Side-chain changes in a nanobody designed against translation initiation factor IF-1

The target was translation initiation factor IF-1 from Silvanigrellales.

Target sequence: MAEYENKPKKVKFDEDDKAKKVELEEDDKPKKVELEGIVAEKLPNNLFIVELDNSLKVLAHVSGRMKMNCINILPSDRVKVELNPNDKTKDGRFRAKIVFRSK

Starting nanobody, numbered sequentially along the chain: QVKLQQSGGGLVQPGGSLRLSCAASESLRNINSMGWYRQAPGNQRELVATILSGGIILYADSVKGRFTISRDNAKNTVYLQMNNLEPGDTAVYYCNLNLRRSGGYIESYWGQGTQVTVSS

All structures and effects described here were predicted computationally, and none was confirmed by experiment.

The first mutant, L52F+N98L+S102P, ranked worse than the starting design, which remained the baseline. In the nanobody, Leu52 of CDR2 had rested against the target's Val33 and Leu35, while in CDR3 Asn98 had grazed the target's Asp53 and Asn54 and Ser102 had made no lasting contact. The mutant could not be placed reliably, and the three effects could not be separated.

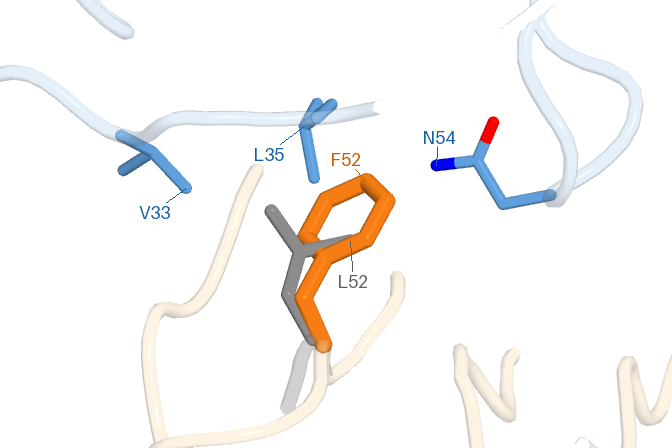
L52F overlaid on the baseline pose, with the old side chain in gray, the new one in orange and target Val33, Leu35 and Asn54 in blue. Throughout, dashed lines are the polar contacts of just the one model drawn; some don't hold up in repeat predictions, and the text doesn't count them.

S33V+Y59H also ranked worse and was dropped. Ser33 of CDR1 had only brushed target Asn54, and Tyr59 of CDR2 had hydrogen-bonded to target Lys88 through its backbone. Histidine could in principle keep that bond, so the contacts did not explain why the binding mode became uncertain.

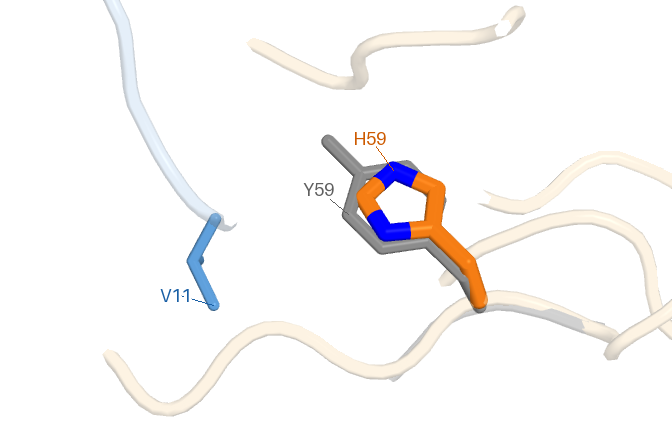
Y59H overlaid on the baseline pose, with target Val11.

L52W+L58K+R100K was predicted to destabilize the complex and gave no dependable pose. It enlarged the side chain facing target Val33 and Leu35, put a charge where CDR2 Leu58 had met target Pro85 and Phe94, and altered CDR3 Arg100, the salt-bridge partner of target Glu36. Any of these could have contributed.

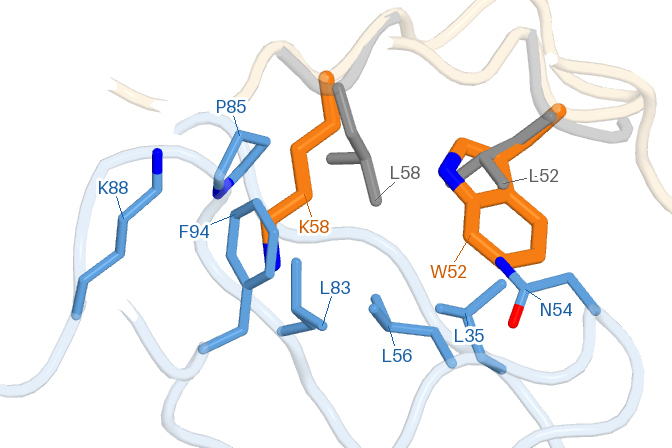
L52W and L58K overlaid on the baseline pose, with target Leu35, Asn54, Leu56, Leu83, Pro85, Lys88 and Phe94.

The single change L58R ranked worse, again without a reliable placement. The target's Pro85 and Phe94 offered a nonpolar surface suited to leucine, which probably could not compensate for burying the charge of arginine.

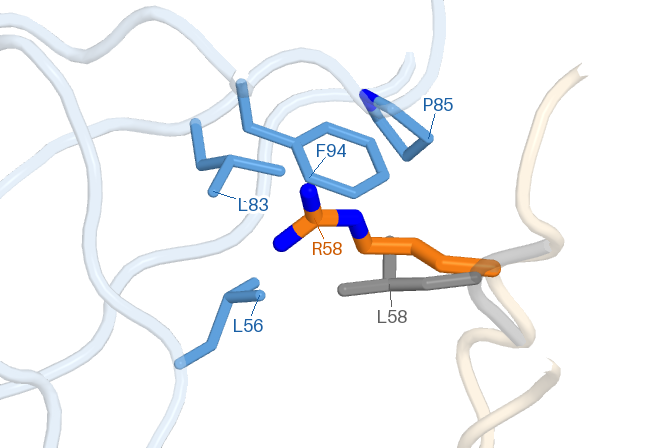
L58R overlaid on the baseline pose, with target Leu56, Leu83, Pro85 and Phe94.

L58I likewise ranked below the baseline, and its pose was uncertain. Isoleucine matches leucine in size and is similarly hydrophobic, but branches closer to the backbone. The result suggested that the target's Pro85 and Phe94 selected for shape as well as nonpolar character.

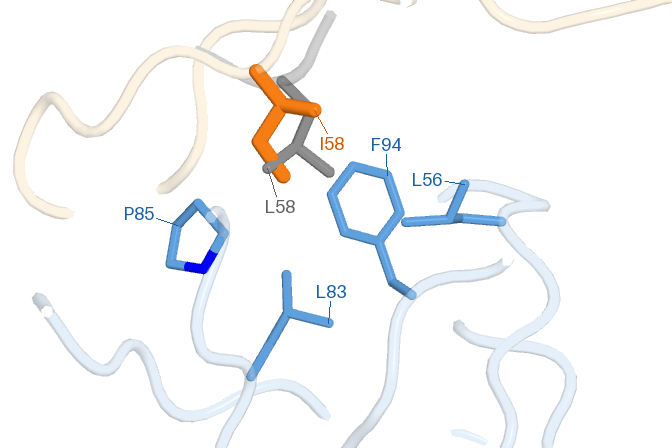
L58I, with target Leu56, Leu83, Pro85 and Phe94.

L58I+N98G was predicted to be destabilizing too, leaving the baseline unchanged. Glycine removed a side chain that had lightly touched target Asp53 and Asn54, and no clear binding mode emerged. Since L58I alone had behaved similarly, little could be inferred about position 98.

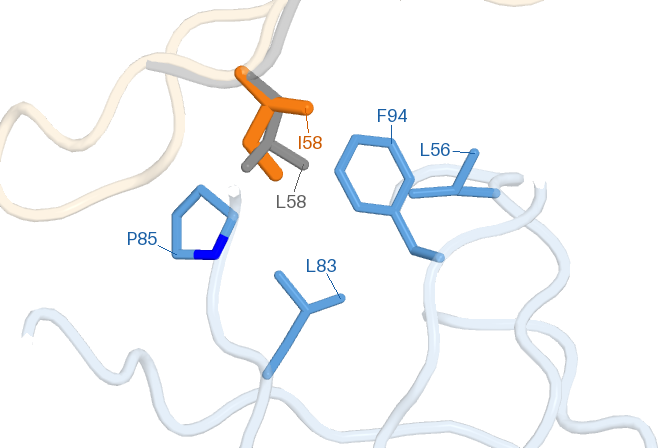
L58I from the double mutant overlaid on the baseline pose, with target Leu56, Leu83, Pro85 and Phe94.

R100Y left the ranking essentially unchanged and was not kept. Arg100 had paired with target Glu36 but also lay near the positively charged target Arg78. In a shifted pose, Tyr100 leaned on target Phe13 instead. The aromatic contact and the relief of repulsion may have offset the lost salt bridge.

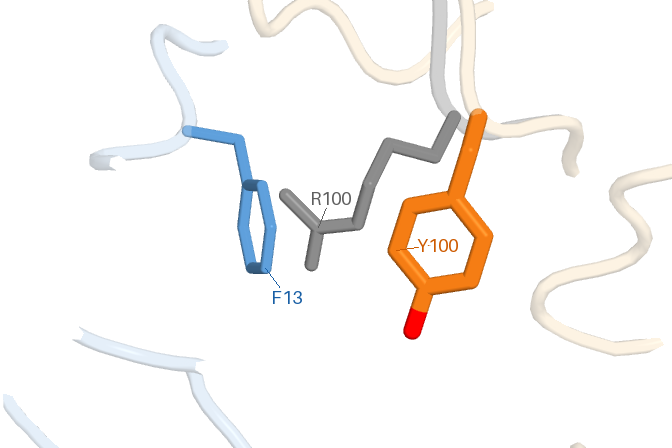
R100Y with the previous nanobody overlaid on the new pose, showing target Phe13.

I31V+S108L ranked better and became the baseline. Position 31 in CDR1 had no persistent target contact with either side chain. In CDR3, Ser108 had scarcely reached target Ser55, whereas the larger Leu108 packed against target Asn54. The nanobody's Leu58 also gained a contact with target Leu83. Added packing was a plausible explanation, although neither change was tested alone.

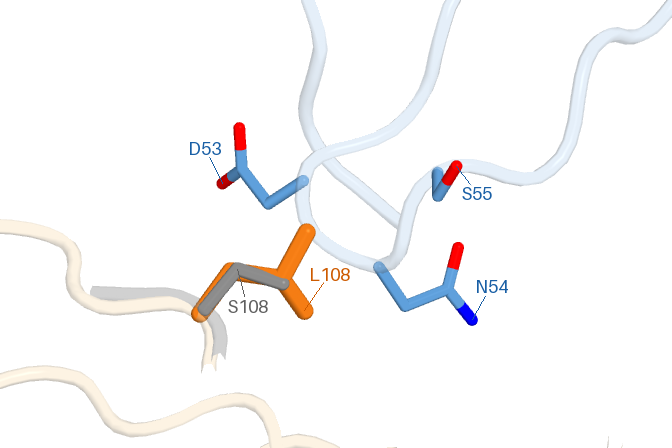
S108L with the previous nanobody overlaid on the new pose, showing target Asp53, Asn54 and Ser55.

Y59F+R100G ranked far worse than this baseline and could not be positioned with confidence. Phenylalanine lacked the hydroxyl of Tyr59, although the bond to target Lys88 had used the backbone. Glycine removed the salt bridge to target Glu36 and may have loosened CDR3. Their separate contributions remained unknown.

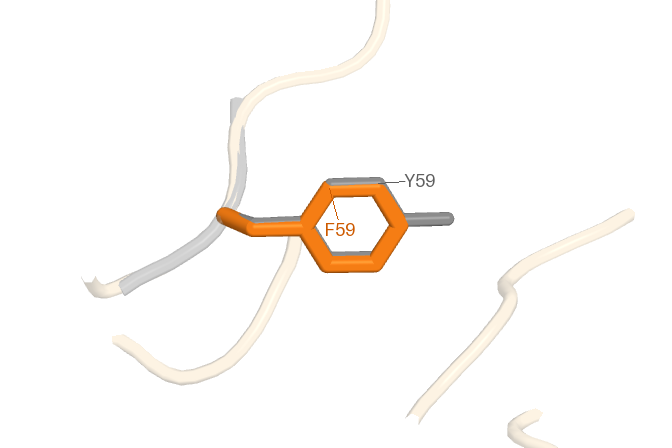
Y59F overlaid on the baseline pose, with no target residue near enough to be drawn.

L52Q+R100K was predicted to destabilize the complex strongly, and its pose was unresolved. Glutamine brought a polar amide to the site facing target Val33 and Leu35, while lysine preserved the charge that had engaged target Glu36. The first was chemically the poorer match, but the pair could not establish it as the cause.

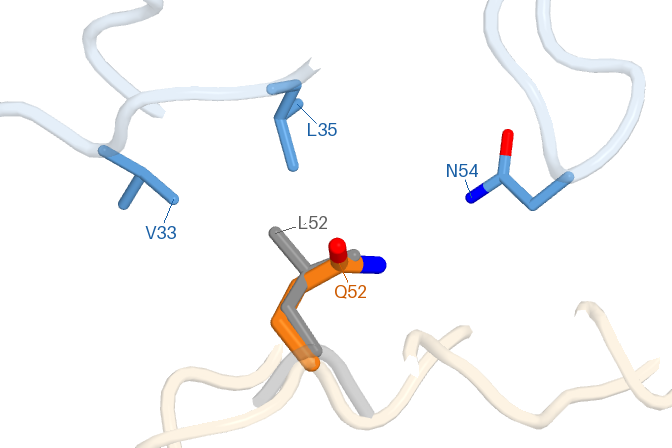
L52Q overlaid on the baseline pose, with target Val33, Leu35 and Asn54.

I56L+I106H also ranked far worse. Ile56 of CDR2 had made marginal contact with target Val33 and Pro85, and Ile106 of CDR3 had lain against target Asp53. With no trustworthy pose for the mutant, these modest contacts did not account for so large a loss.

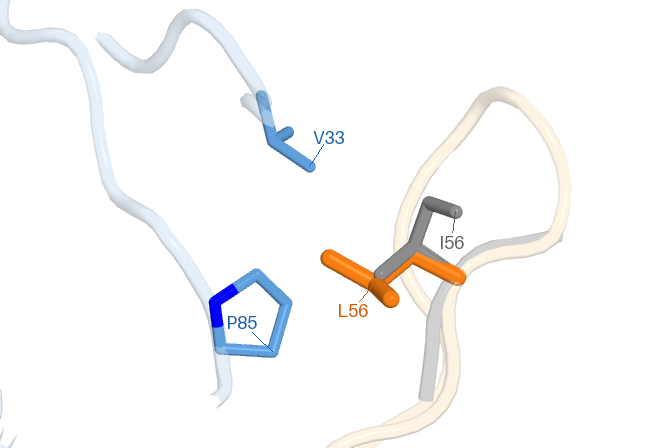
I56L overlaid on the baseline pose, with target Val33 and Pro85.

S33T+L58M+L108I fell far below the baseline, which was again retained, and yielded no credible placement. Ser33 and Leu108 had both bordered target Asn54, and Leu58 had covered target Leu83, Pro85 and Phe94. Each change was conservative, but reshaping both leucines at once may have spoiled a close fit.

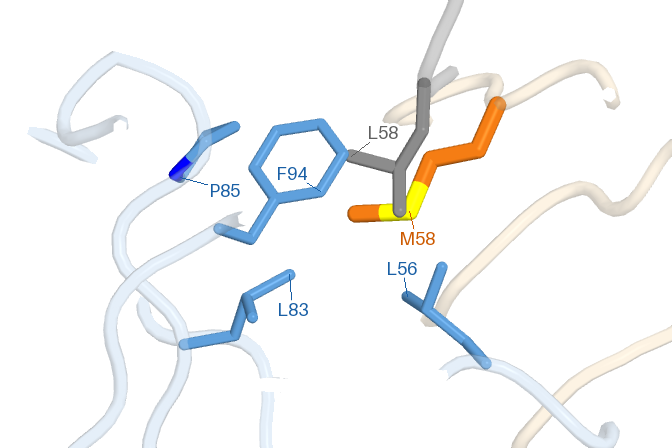
L58M, with target Leu56, Leu83, Pro85 and Phe94.

N98L ranked far better and was carried forward. In the baseline, Asn98 had packed against target Asp53 and Asn54 and hydrogen-bonded to the backbone of Asp53. Leu98 gave up that bond but kept both packing partners as the pose shifted. A nonpolar side chain of similar size probably fitted this spot better and cost less to remove from water. The same change had appeared in the first mutant, where its companions or the earlier background may have masked the benefit.

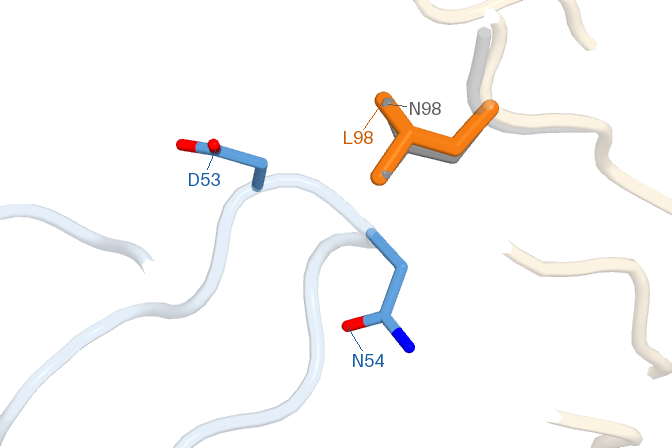
N98L with the previous nanobody overlaid on the new pose, showing target Asp53 and Asn54.

R29S+L52F ranked worse than the new baseline and was discarded. Position 29 in CDR1 had no steady hold on the target before or after the change. Phe52 kept leucine's contacts with target Val33 and Leu35, but the pose moved, and the nanobody's framework Lys64 came near the like charge of target Lys88.

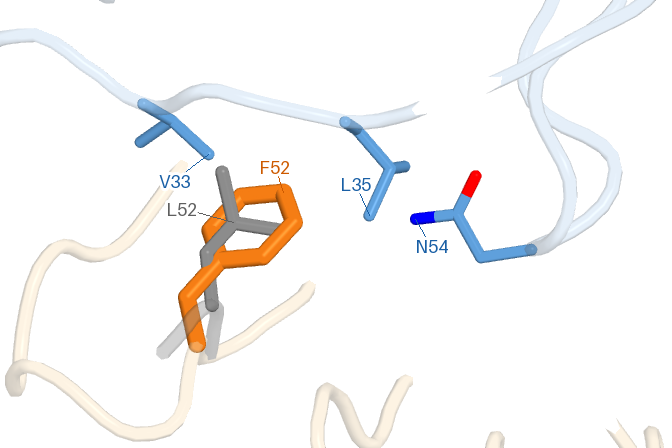
L52F from the double mutant, with target Val33, Leu35 and Asn54.

R100K made no appreciable difference to the ranking and was not adopted. In a shifted pose, Lys100 only skimmed target Glu36, with which arginine had formed a salt bridge. Together with R100Y, this suggested that the bridge contributed little overall.

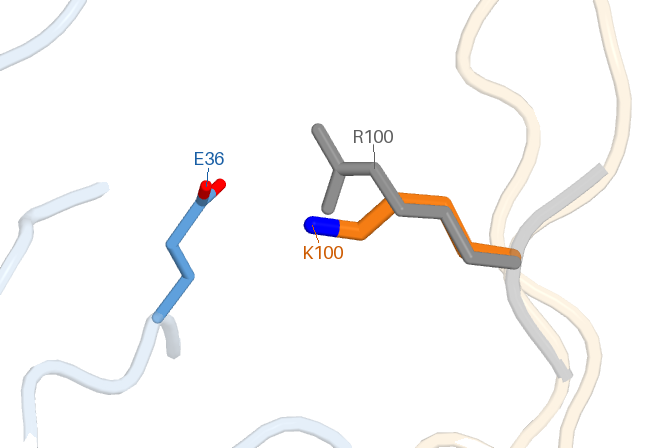
R100K with the previous nanobody overlaid on the new pose, showing target Glu36.

L52F alone was predicted to destabilize the complex, so leucine stayed. The ring still met target Val33 and Leu35, but the pose again shifted, perhaps to make room for its bulk. This change could therefore have accounted for the loss seen with R29S+L52F.

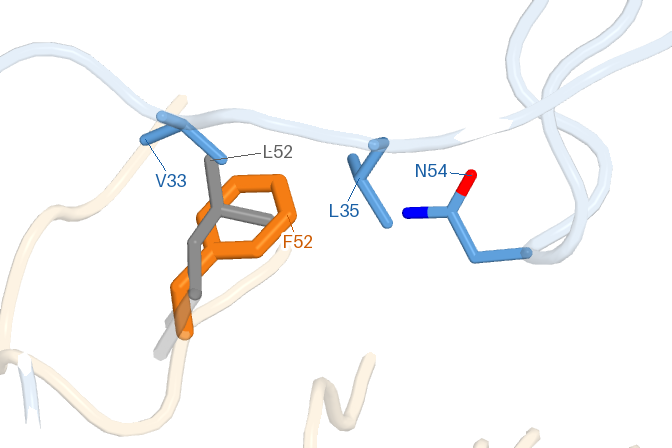
L52F alone, with target Val33, Leu35 and Asn54.

L58I+L98N ranked far worse and had no well-defined pose. It reshaped the side chain on target Leu83, Pro85 and Phe94 and returned a polar amide to the site beside target Asp53 and Asn54. The loss agreed with the earlier single changes, which had favored leucine at both positions.

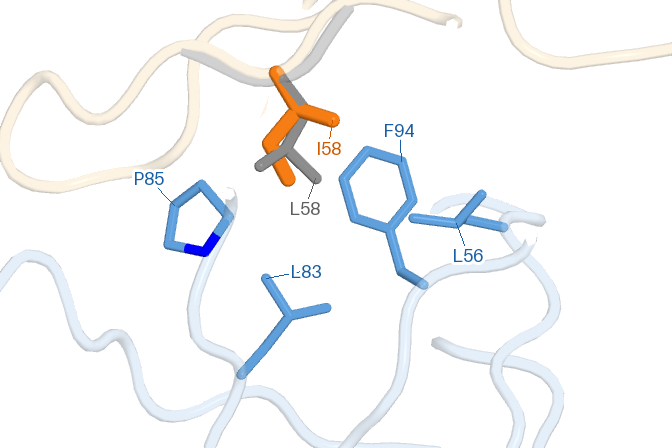
L58I from the double mutant overlaid on the baseline pose, with target Leu56, Leu83, Pro85 and Phe94.

N30G+M34R+I106K was predicted to stabilize the complex and replaced the baseline. In CDR1, position 30 remained without steady contact, but Arg34 formed a salt bridge with target Asp16 where methionine had had no regular partner. Lys106 kept isoleucine's packing against target Asp53 and added salt bridges to Asp53 and Glu36, despite lying near target Arg78. The pose shifted. Better charge matching probably helped, although no single change could be credited.

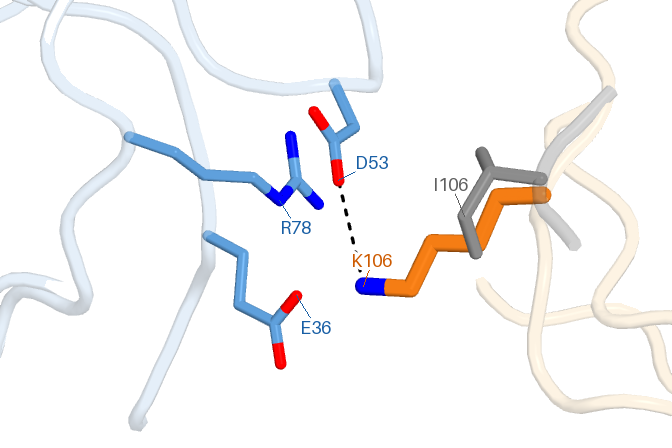
I106K with the previous nanobody overlaid on the new pose, showing target Glu36, Asp53 and Arg78.

This mutant, N30G+I31V+M34R+N98L+I106K+S108L relative to the start, was the best overall. It ranked far better than the starting design, and its interface was predicted with confidence.

Final nanobody: QVKLQQSGGGLVQPGGSLRLSCAASESLRGVNSRGWYRQAPGNQRELVATILSGGIILYADSVKGRFTISRDNAKNTVYLQMNNLEPGDTAVYYCNLLLRRSGGYKELYWGQGTQVTVSS

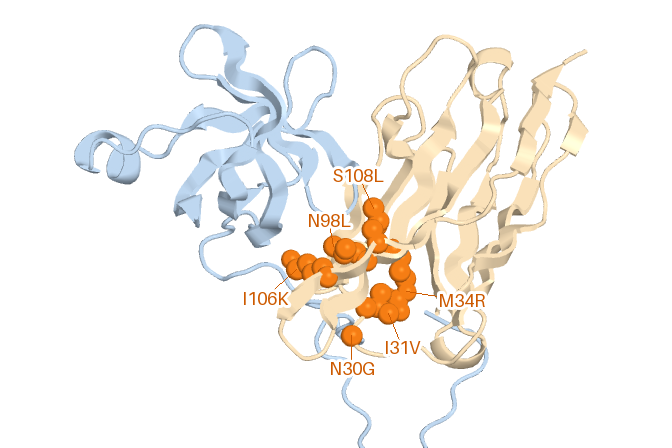
The final complex, with the target in pale blue, the nanobody in pale orange and side chains differing from the start as orange spheres.

Overall, the predictions favored closely fitting aliphatic side chains at several nanobody positions: Leu58 on target Leu83, Pro85 and Phe94, Leu52 on target Leu35, and Leu98 on target Asp53 and Asn54, with Leu108 also meeting Asn54. Other support in the final model came from nanobody Ile56 on target Lys31 and Val33, Leu47 on target Leu56, and Trp110 on target Ser55. The nanobody's Tyr37 and Asn96 hydrogen-bonded to the target backbone around Asn54.

The favored design also matched the target's charges. Its Arg34 and Arg71 paired with target Asp16, Lys106 with target Glu36 and Asp53, and Arg100 with target Glu15, while its Asp61 and the backbone of Tyr59 engaged target Lys88. Position 100 had tolerated tyrosine or lysine in earlier baselines. The predictions argued against a charge or branching near the backbone at position 58, an aromatic ring at position 52, and a return to asparagine at position 98, even though asparagine could offer a hydrogen bond.